# Designing a minibinder against a Methylobacterium LprI-like domain

The target is a lysozyme inhibitor LprI-like N-terminal domain-containing protein from Methylobacterium.

Target sequence: MVQRILPRLILGLTLAGTPSFALASQAEDLGIDCKKAISTPDATLCINDAYEVADKLLNEAYRAVMASIDKGDTAPEVRKDWRKALVEAQRRWVAYRDAECEVTGFEWYGGTGRSGAVLDCARALTEARAKALKLHADPR

Starting binder: MSKKDALAEADILLQEVASSGPSSLSDAVDEAEELMGDVFGDDDKEEFLSLLRRYPEKSSSSDTARRLLSRFLRLFRNFVRLHGR

Predicted starting complex, target first:
Amino acid sequence: MVQRILPRLILGLTLAGTPSFALASQAEDLGIDCKKAISTPDATLCINDAYEVADKLLNEAYRAVMASIDKGDTAPEVRKDWRKALVEAQRRWVAYRDAECEVTGFEWYGGTGRSGAVLDCARALTEARAKALKLHADPR
Amino acid sequence: MSKKDALAEADILLQEVASSGPSSLSDAVDEAEELMGDVFGDDDKEEFLSLLRRYPEKSSSSDTARRLLSRFLRLFRNFVRLHGR
Repeated sequence: MVQRILPRLILGLTLAGTPSFALASQAEDLGIDCKKAISTPDATLCINDAYEVADKLLNEAYRAVMASIDKGDTAPEVRKDWRKALVEAQRRWVAYRDAECEVTGFEWYGGTGRSGAVLDCARALTEARAKALKLHADPR
Repeated sequence: MSKKDALAEADILLQEVASSGPSSLSDAVDEAEELMGDVFGDDDKEEFLSLLRRYPEKSSSSDTARRLLSRFLRLFRNFVRLHGR
């Protein structure tokens, strides 16, 4: 029995004319358009936002792997050791990421945009790890 | 100030900003500068302050000041966690 899926409310139209609405949708907090962020300070804030997205994706992927272990038919003591192995792998990966991005920080020492470079390193590694973890969570 | 202490103070300030943060951009800059103290070397400190000071000083909105400070504090916390000192 299918019941109606109500369409999402899309009536956020209104605040200004079309150009003002487009600017508002791209310039959320501080008027930065991250597609066009050309100054080092603006780029750094945009990179930080991208890092926070990557971190959220990582945590979601990690939780999904844990849940997949708990749902399996594997013996309880094997599941326990499996969870322990995943915890340790993630802990060591975090330490690796932070150390690798510290090297990036030294490459930029005394330069403009050092914080952005470190954050972008962390973003890229975190996105890649989230993708790798998703593969572990997929059913075989 | 240690990395751990700086992160803890940033978290406290984020909670305060959510409830009753600065009323002006100038106050937000002063709070951020005080938090940074000796956590960073001068070049990193100036980089972070330039981010905070980039946005219009003529804004009279306390909402803008709070959002700017909150966004800065998340950036500061992420950088300190990843790289700090």

All structures and effects here are computed predictions, with no experimental confirmation.

## Facing the target's D42 and S115

Is the binder with F48→E/S50→K/R54→N/R81→H predicted to bind more strongly or more weakly than its parent, the best design so far? Much more weakly, so the parent stays. In the parent, R54 forms a salt bridge with target D42, which neutral asparagine cannot do, while the other three positions contribute little direct contact. The variant cannot be placed reliably on the target, and no single swap can be blamed.

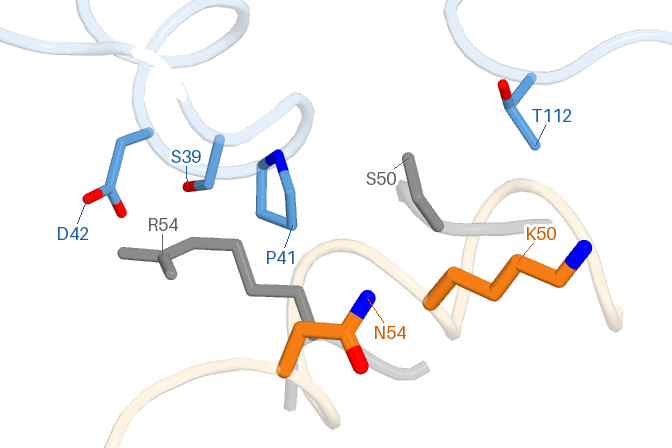
R54→N and S50→K near target S39, P41, D42 and T112, with old side chains gray, new ones orange and target residues blue. Dashes in these pictures mark polar contacts in a single prediction; the text counts only contacts that most of the models share.

Compared with the parent, does D43→P/E47→D/R71→K/H83→F improve predicted binding? No, it is on a par, and the swaps are dropped. Binder P43 gains contact with target G110, K71 trades a salt bridge to target D29 for one to D49, and F83 moves from target V118 to E102, G105 and R114. The shorter D47, however, loses glutamate's hydrogen bond to target S115. Gains and losses may cancel.

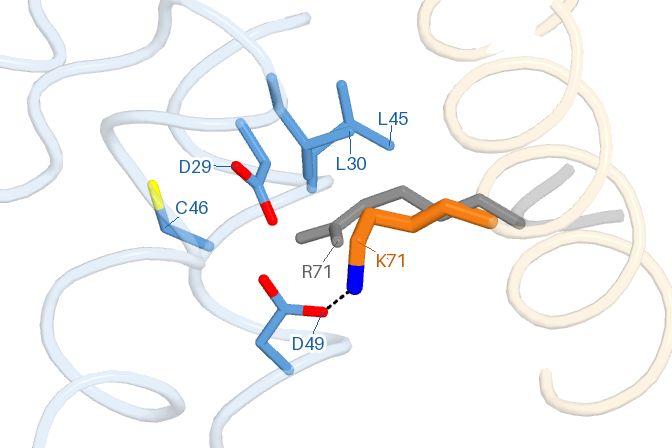
R71→K beside target D29, L30, L45 and D49.

Would E47→M/L68→I give the target a stronger partner in the prediction? No, a weaker one, and the parent stands. Methionine lacks the carboxylate with which binder E47 hydrogen-bonds to target S115, whereas binder L68 only grazes target L30. That makes position 47 the likelier cause, though the swaps come together and the variant's placement is uncertain.

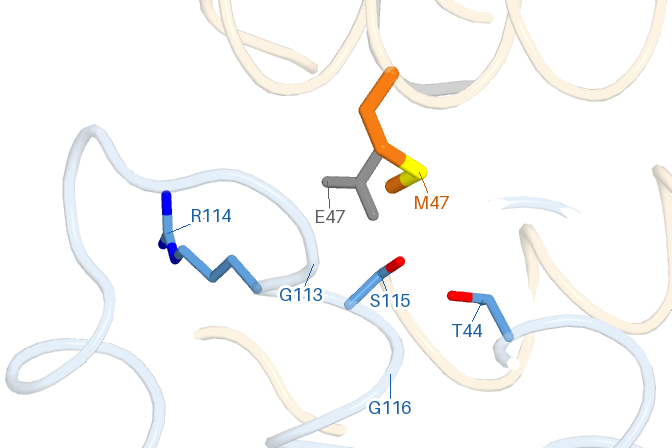
E47→M, overlaid on the parent's pose, near target G113, R114 and S115.

Does E47→I/N78→S show enhanced predicted affinity over the parent? No, it is greatly diminished, so neither swap is kept. Isoleucine cannot supply E47's side-chain bond to target S115. Serine is probably too short to match binder N78, which hydrogen-bonds to target N48 and E52 and rests against Y51. With polar anchors altered on both helices 3 and 4, no dependable pose emerges.

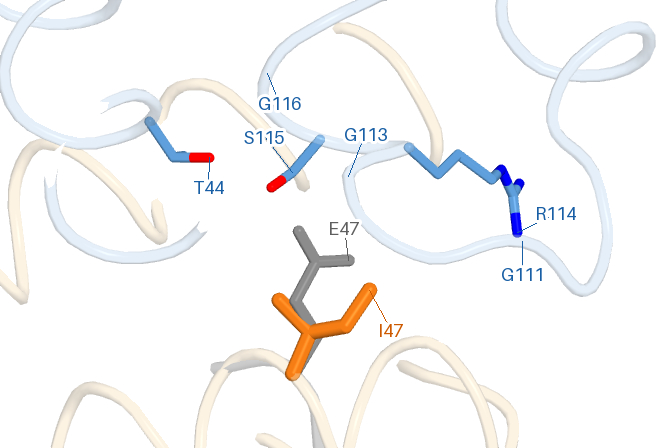
E47→I, overlaid on the parent's pose, near target T44, R114 and S115.

## Around the target's L30, L45 and G110

Is D43→Q/R71→M expected to enhance or reduce affinity? It is expected to enhance it, and this variant becomes the parent. Binder Q43 hydrogen-bonds to the backbone of target G110, where aspartate had no steady contact. M71 gives up the salt bridge to target D29, lies against Q26, L30 and L45, and bonds to Q26 through its own backbone.

A flexible nonpolar side chain plausibly suits those leucines. But the binder also shifts, bringing its R74 against target Q26, and this step cannot divide the credit between the swaps.

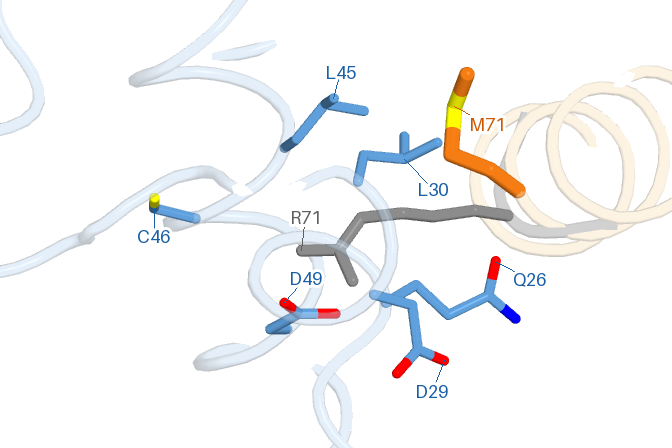
R71→M among target Q26, D29, L30 and L45.

Judge K3→R/L51→I: does predicted binding drop? No, it climbs, and both swaps carry forward. In the shifted parent, binder L51 leans only on target P41, while isoleucine also reaches T44 and L45. Its branch near the backbone may fit this largely nonpolar patch better. Position 3 has no steady target contact before or after, so I51 is the likelier contributor, although it is not tested alone.

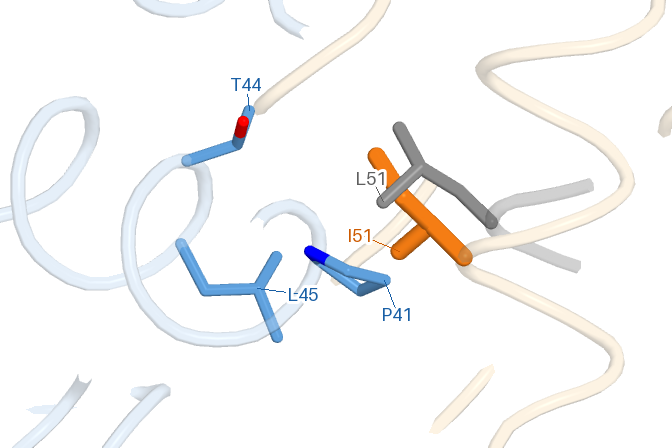
L51→I beside target P41, T44 and L45.

Which better describes Q43→T in the prediction, a stronger binder or a weaker one? Neither, as it binds equivalently, and Q43 stays. Both side chains sit against target G110, so glutamine's length seems unnecessary here. Elsewhere, binder E47 gains a hydrogen bond to the backbone of target G113, while binder Y55 loses one to target D42.

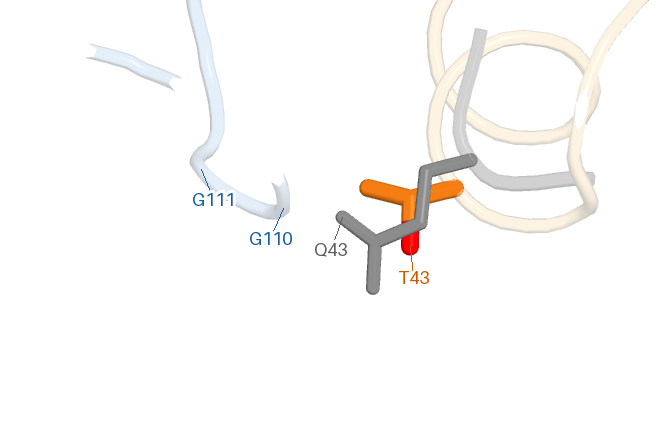
Q43→T next to target G110 and G111.

Set against the parent, is predicted binding improved by R67→F/H83→S? No, it is about level, and the parent is retained. Binder F67 settles on target D29 and L30, where arginine made only glancing contact, but binder M71 loses touch with L30. The small S83 gives up histidine's hydrogen bond and packing with target R114. The added ring may simply offset these losses.

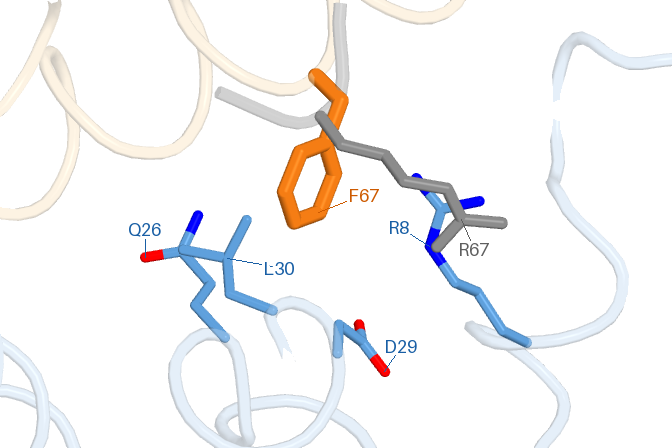
R67→F near target Q26, D29 and L30.

## Binder helices 4 and 2

Can R74→Q be expected to give the target a stronger partner? No, a weaker one, so arginine stays. Binder R74 lies along target Q26 and forms a salt bridge with target E52. Glutamine hydrogen-bonds to Q26 but loses the bridge. Binder R77 pairs with E52 instead, evidently without making up the difference. This lone swap suggests that a long, positive side chain matters at position 74 itself.

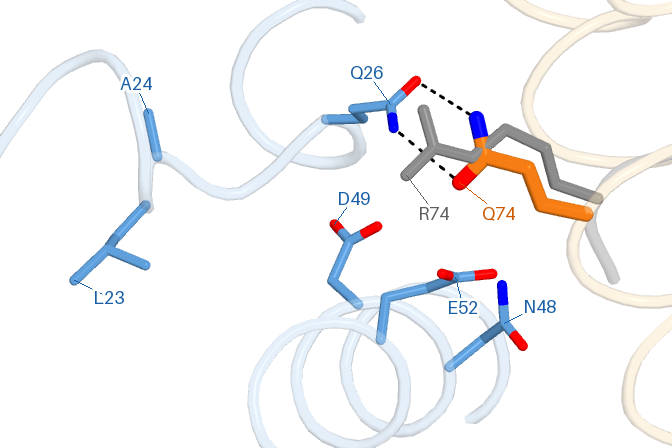
R74→Q near target Q26, N48 and E52.

Does the L68→D/L75→I variant have enhanced modelled affinity? No, it is sharply diminished, and the variant is set aside. Aspartate puts a charge where binder L68 brushes the nonpolar target L30. Isoleucine reshapes the side chain with which binder L75 fits against target T44 and N48. Either could be harmful, but the new pose is too uncertain to tell.

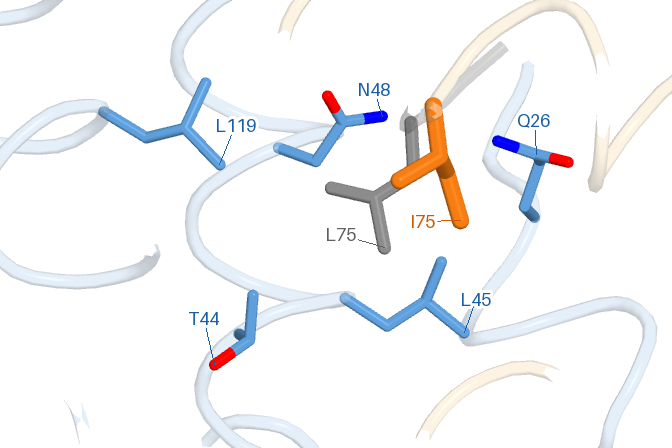
L75→I near target T44, L45 and N48.

Should L75→A/L82→P be expected to raise or lower affinity? It is expected to lower it greatly, leaving the parent in place. Binder L75 loses its hold on target T44 and N48, and position 82 no longer covers target Y51, L119 and A122. The pose shifts as well. Alanine removes nonpolar bulk, and proline, lacking a backbone NH, may also distort helix 4.

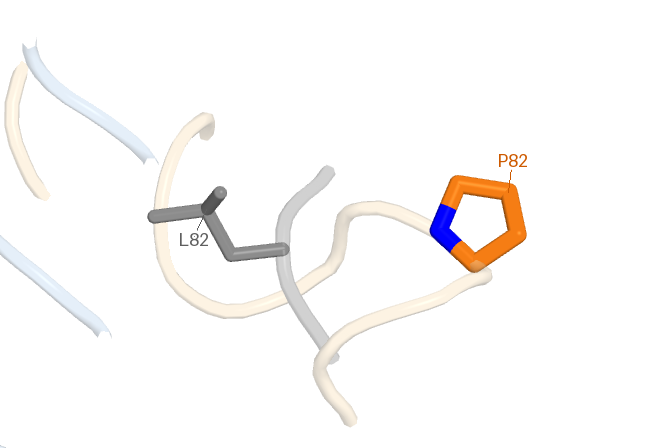
L82→P, with the parent overlaid on the new pose and no target residue close enough to draw.

Consider L35→E: does predicted binding drop? Yes, it drops, and leucine is kept. Neither residue at this helix 2 position has a steady contact with the target, so contacts do not explain the result. One possibility is that L35 supports the binder's own fold, where a charge would be unwelcome.

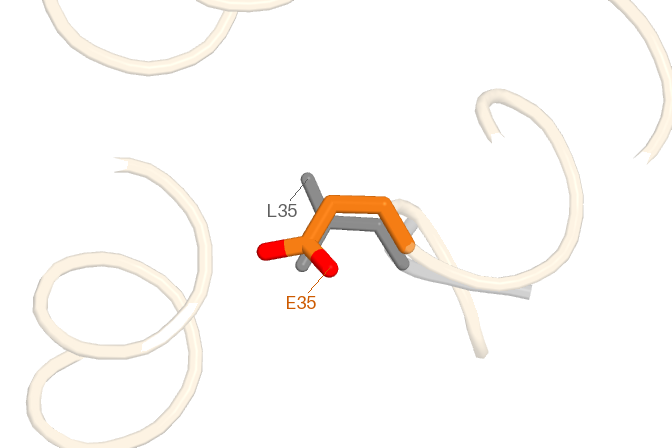
L35→E, with no target residue close enough to draw.

## Around the target's P41 and R114

Is R54→Y predicted to make a stronger binder than the parent, or a weaker one? A stronger one, which becomes the new parent. Tyrosine gives up the salt bridge to target D42, keeps contact with P41, and both touches and hydrogen-bonds to S39. Aromatic rings often stack well against proline, which may explain the gain. Since this swap comes alone, it shows that the earlier salt bridge is replaceable.

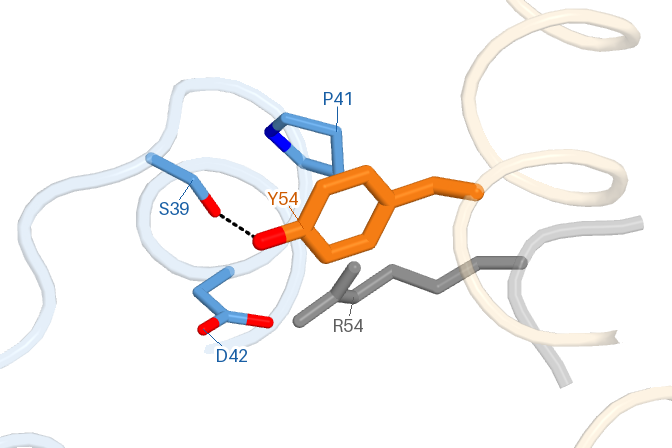
R54→Y beside target S39, P41 and D42.

Relative to the parent, does E9→K/D30→E/K58→R/H83→R improve modelled binding? Yes, it improves, and all four swaps carry forward. None of the new side chains touches the target steadily, and position 83 even loses histidine's contact with target E102. Binder L82 regains contact with target L119, but the contacts otherwise offer little explanation. An effect on the binder's fold or overall charge is possible.

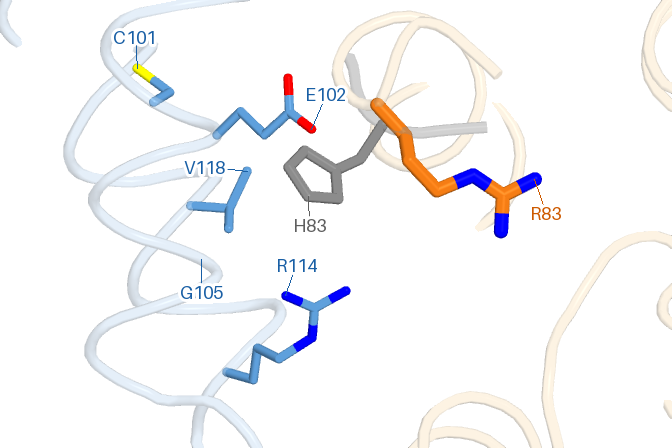
H83→R near target E102, R114 and V118.

Would E47→I/L68→M/M71→Q/L75→T offer the target a stronger predicted partner? No, a far weaker one, and the parent holds. Binder I47 touches target T40 and T112 but loses glutamate's hydrogen bonds to the backbone of target R114 and S115 and to the S115 side chain. M68 keeps contact with target L30.

Binder Q71 hydrogen-bonds to target L45's backbone and D49 while leaving Q26, A27 and L30, and T75 bonds to target N48. Meanwhile binder Y54 comes away from target S39 and P41, and binder R83 nears the like-charged target R114. The new polar bonds apparently cannot offset these combined changes.

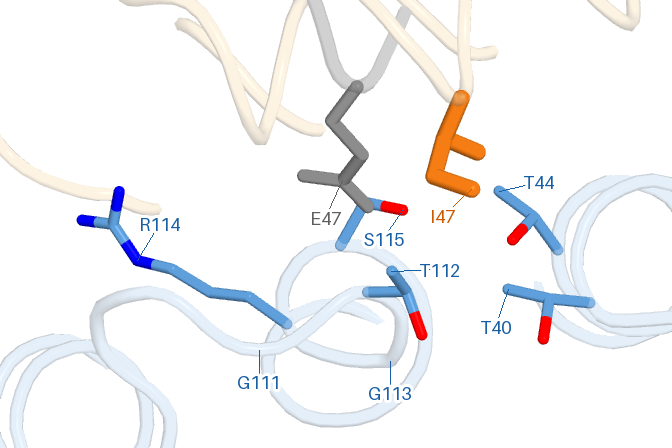
E47→I near target T40, T112, R114 and S115.

Does S70→T/F79→E show enhanced affinity in the prediction? No, it is heavily diminished, so the parent remains. Binder S70 only skims target Q26, but F79 covers target S115 and V118. Replacing that ring with a charge beside valine is the more plausible cause, though this step changes both positions and yields no trustworthy pose.

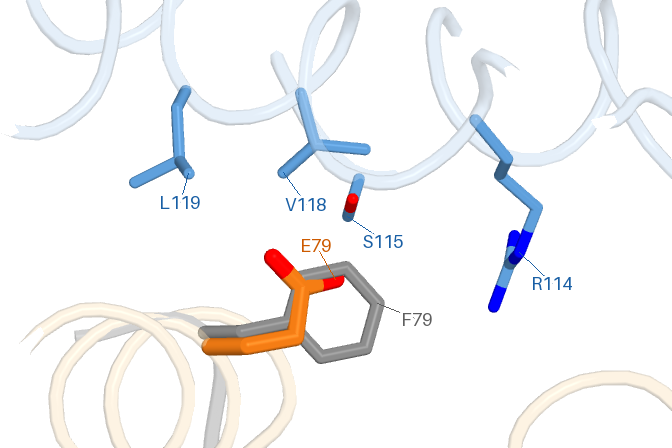
F79→E, overlaid on the parent's pose, near target S115, V118 and L119.

## The whole interface

The best design overall carries K3→R/E9→K/D30→E/D43→Q/L51→I/R54→Y/K58→R/R71→M/H83→R. It is predicted to bind far better than the starting design, with a confidently modelled interface.

Final binder: MSRKDALAKADILLQEVASSGPSSLSDAVEEAEELMGDVFGDQDKEEFLSILRYYPERSSSSDTARRLLSMFLRLFRNFVRLRGR

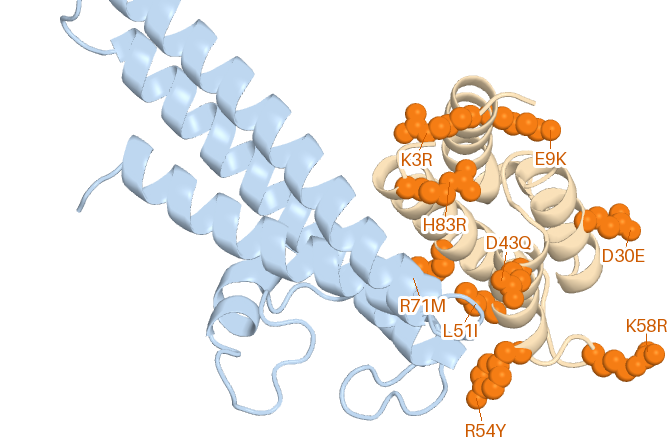
The final complex, with the target pale blue, the binder pale orange and side chains that differ from the start as orange spheres.

The predictions favor nonpolar packing by binder helices 3 and 4, framed by well-placed polar groups. On helix 3, they favor I51 against target P41, T44 and L45, and tyrosine at 54 against target S39 and P41. Binder E47 supplies a carboxylate for the target's R114 backbone and S115, while binder D44 pairs with R114's charge. Position 43 accepts glutamine or threonine.

On helix 4, the favored pattern is M71 over target L30 and L45, L75 against target T44 and N48, F79 over target S115 and V118, and L82 among target Y51, V118, L119 and A122. Binder N78 provides hydrogen bonds to target N48 and E52, and position 74 prefers arginine, near target Q26 and E52.

Single swaps argue against glutamine at binder position 74 and glutamate at 35. Evidence from combined swaps, which is less certain, argues against nonpolar residues at 47, replacing L75, shortening N78, acidic residues at 68 or 79, and proline at 82.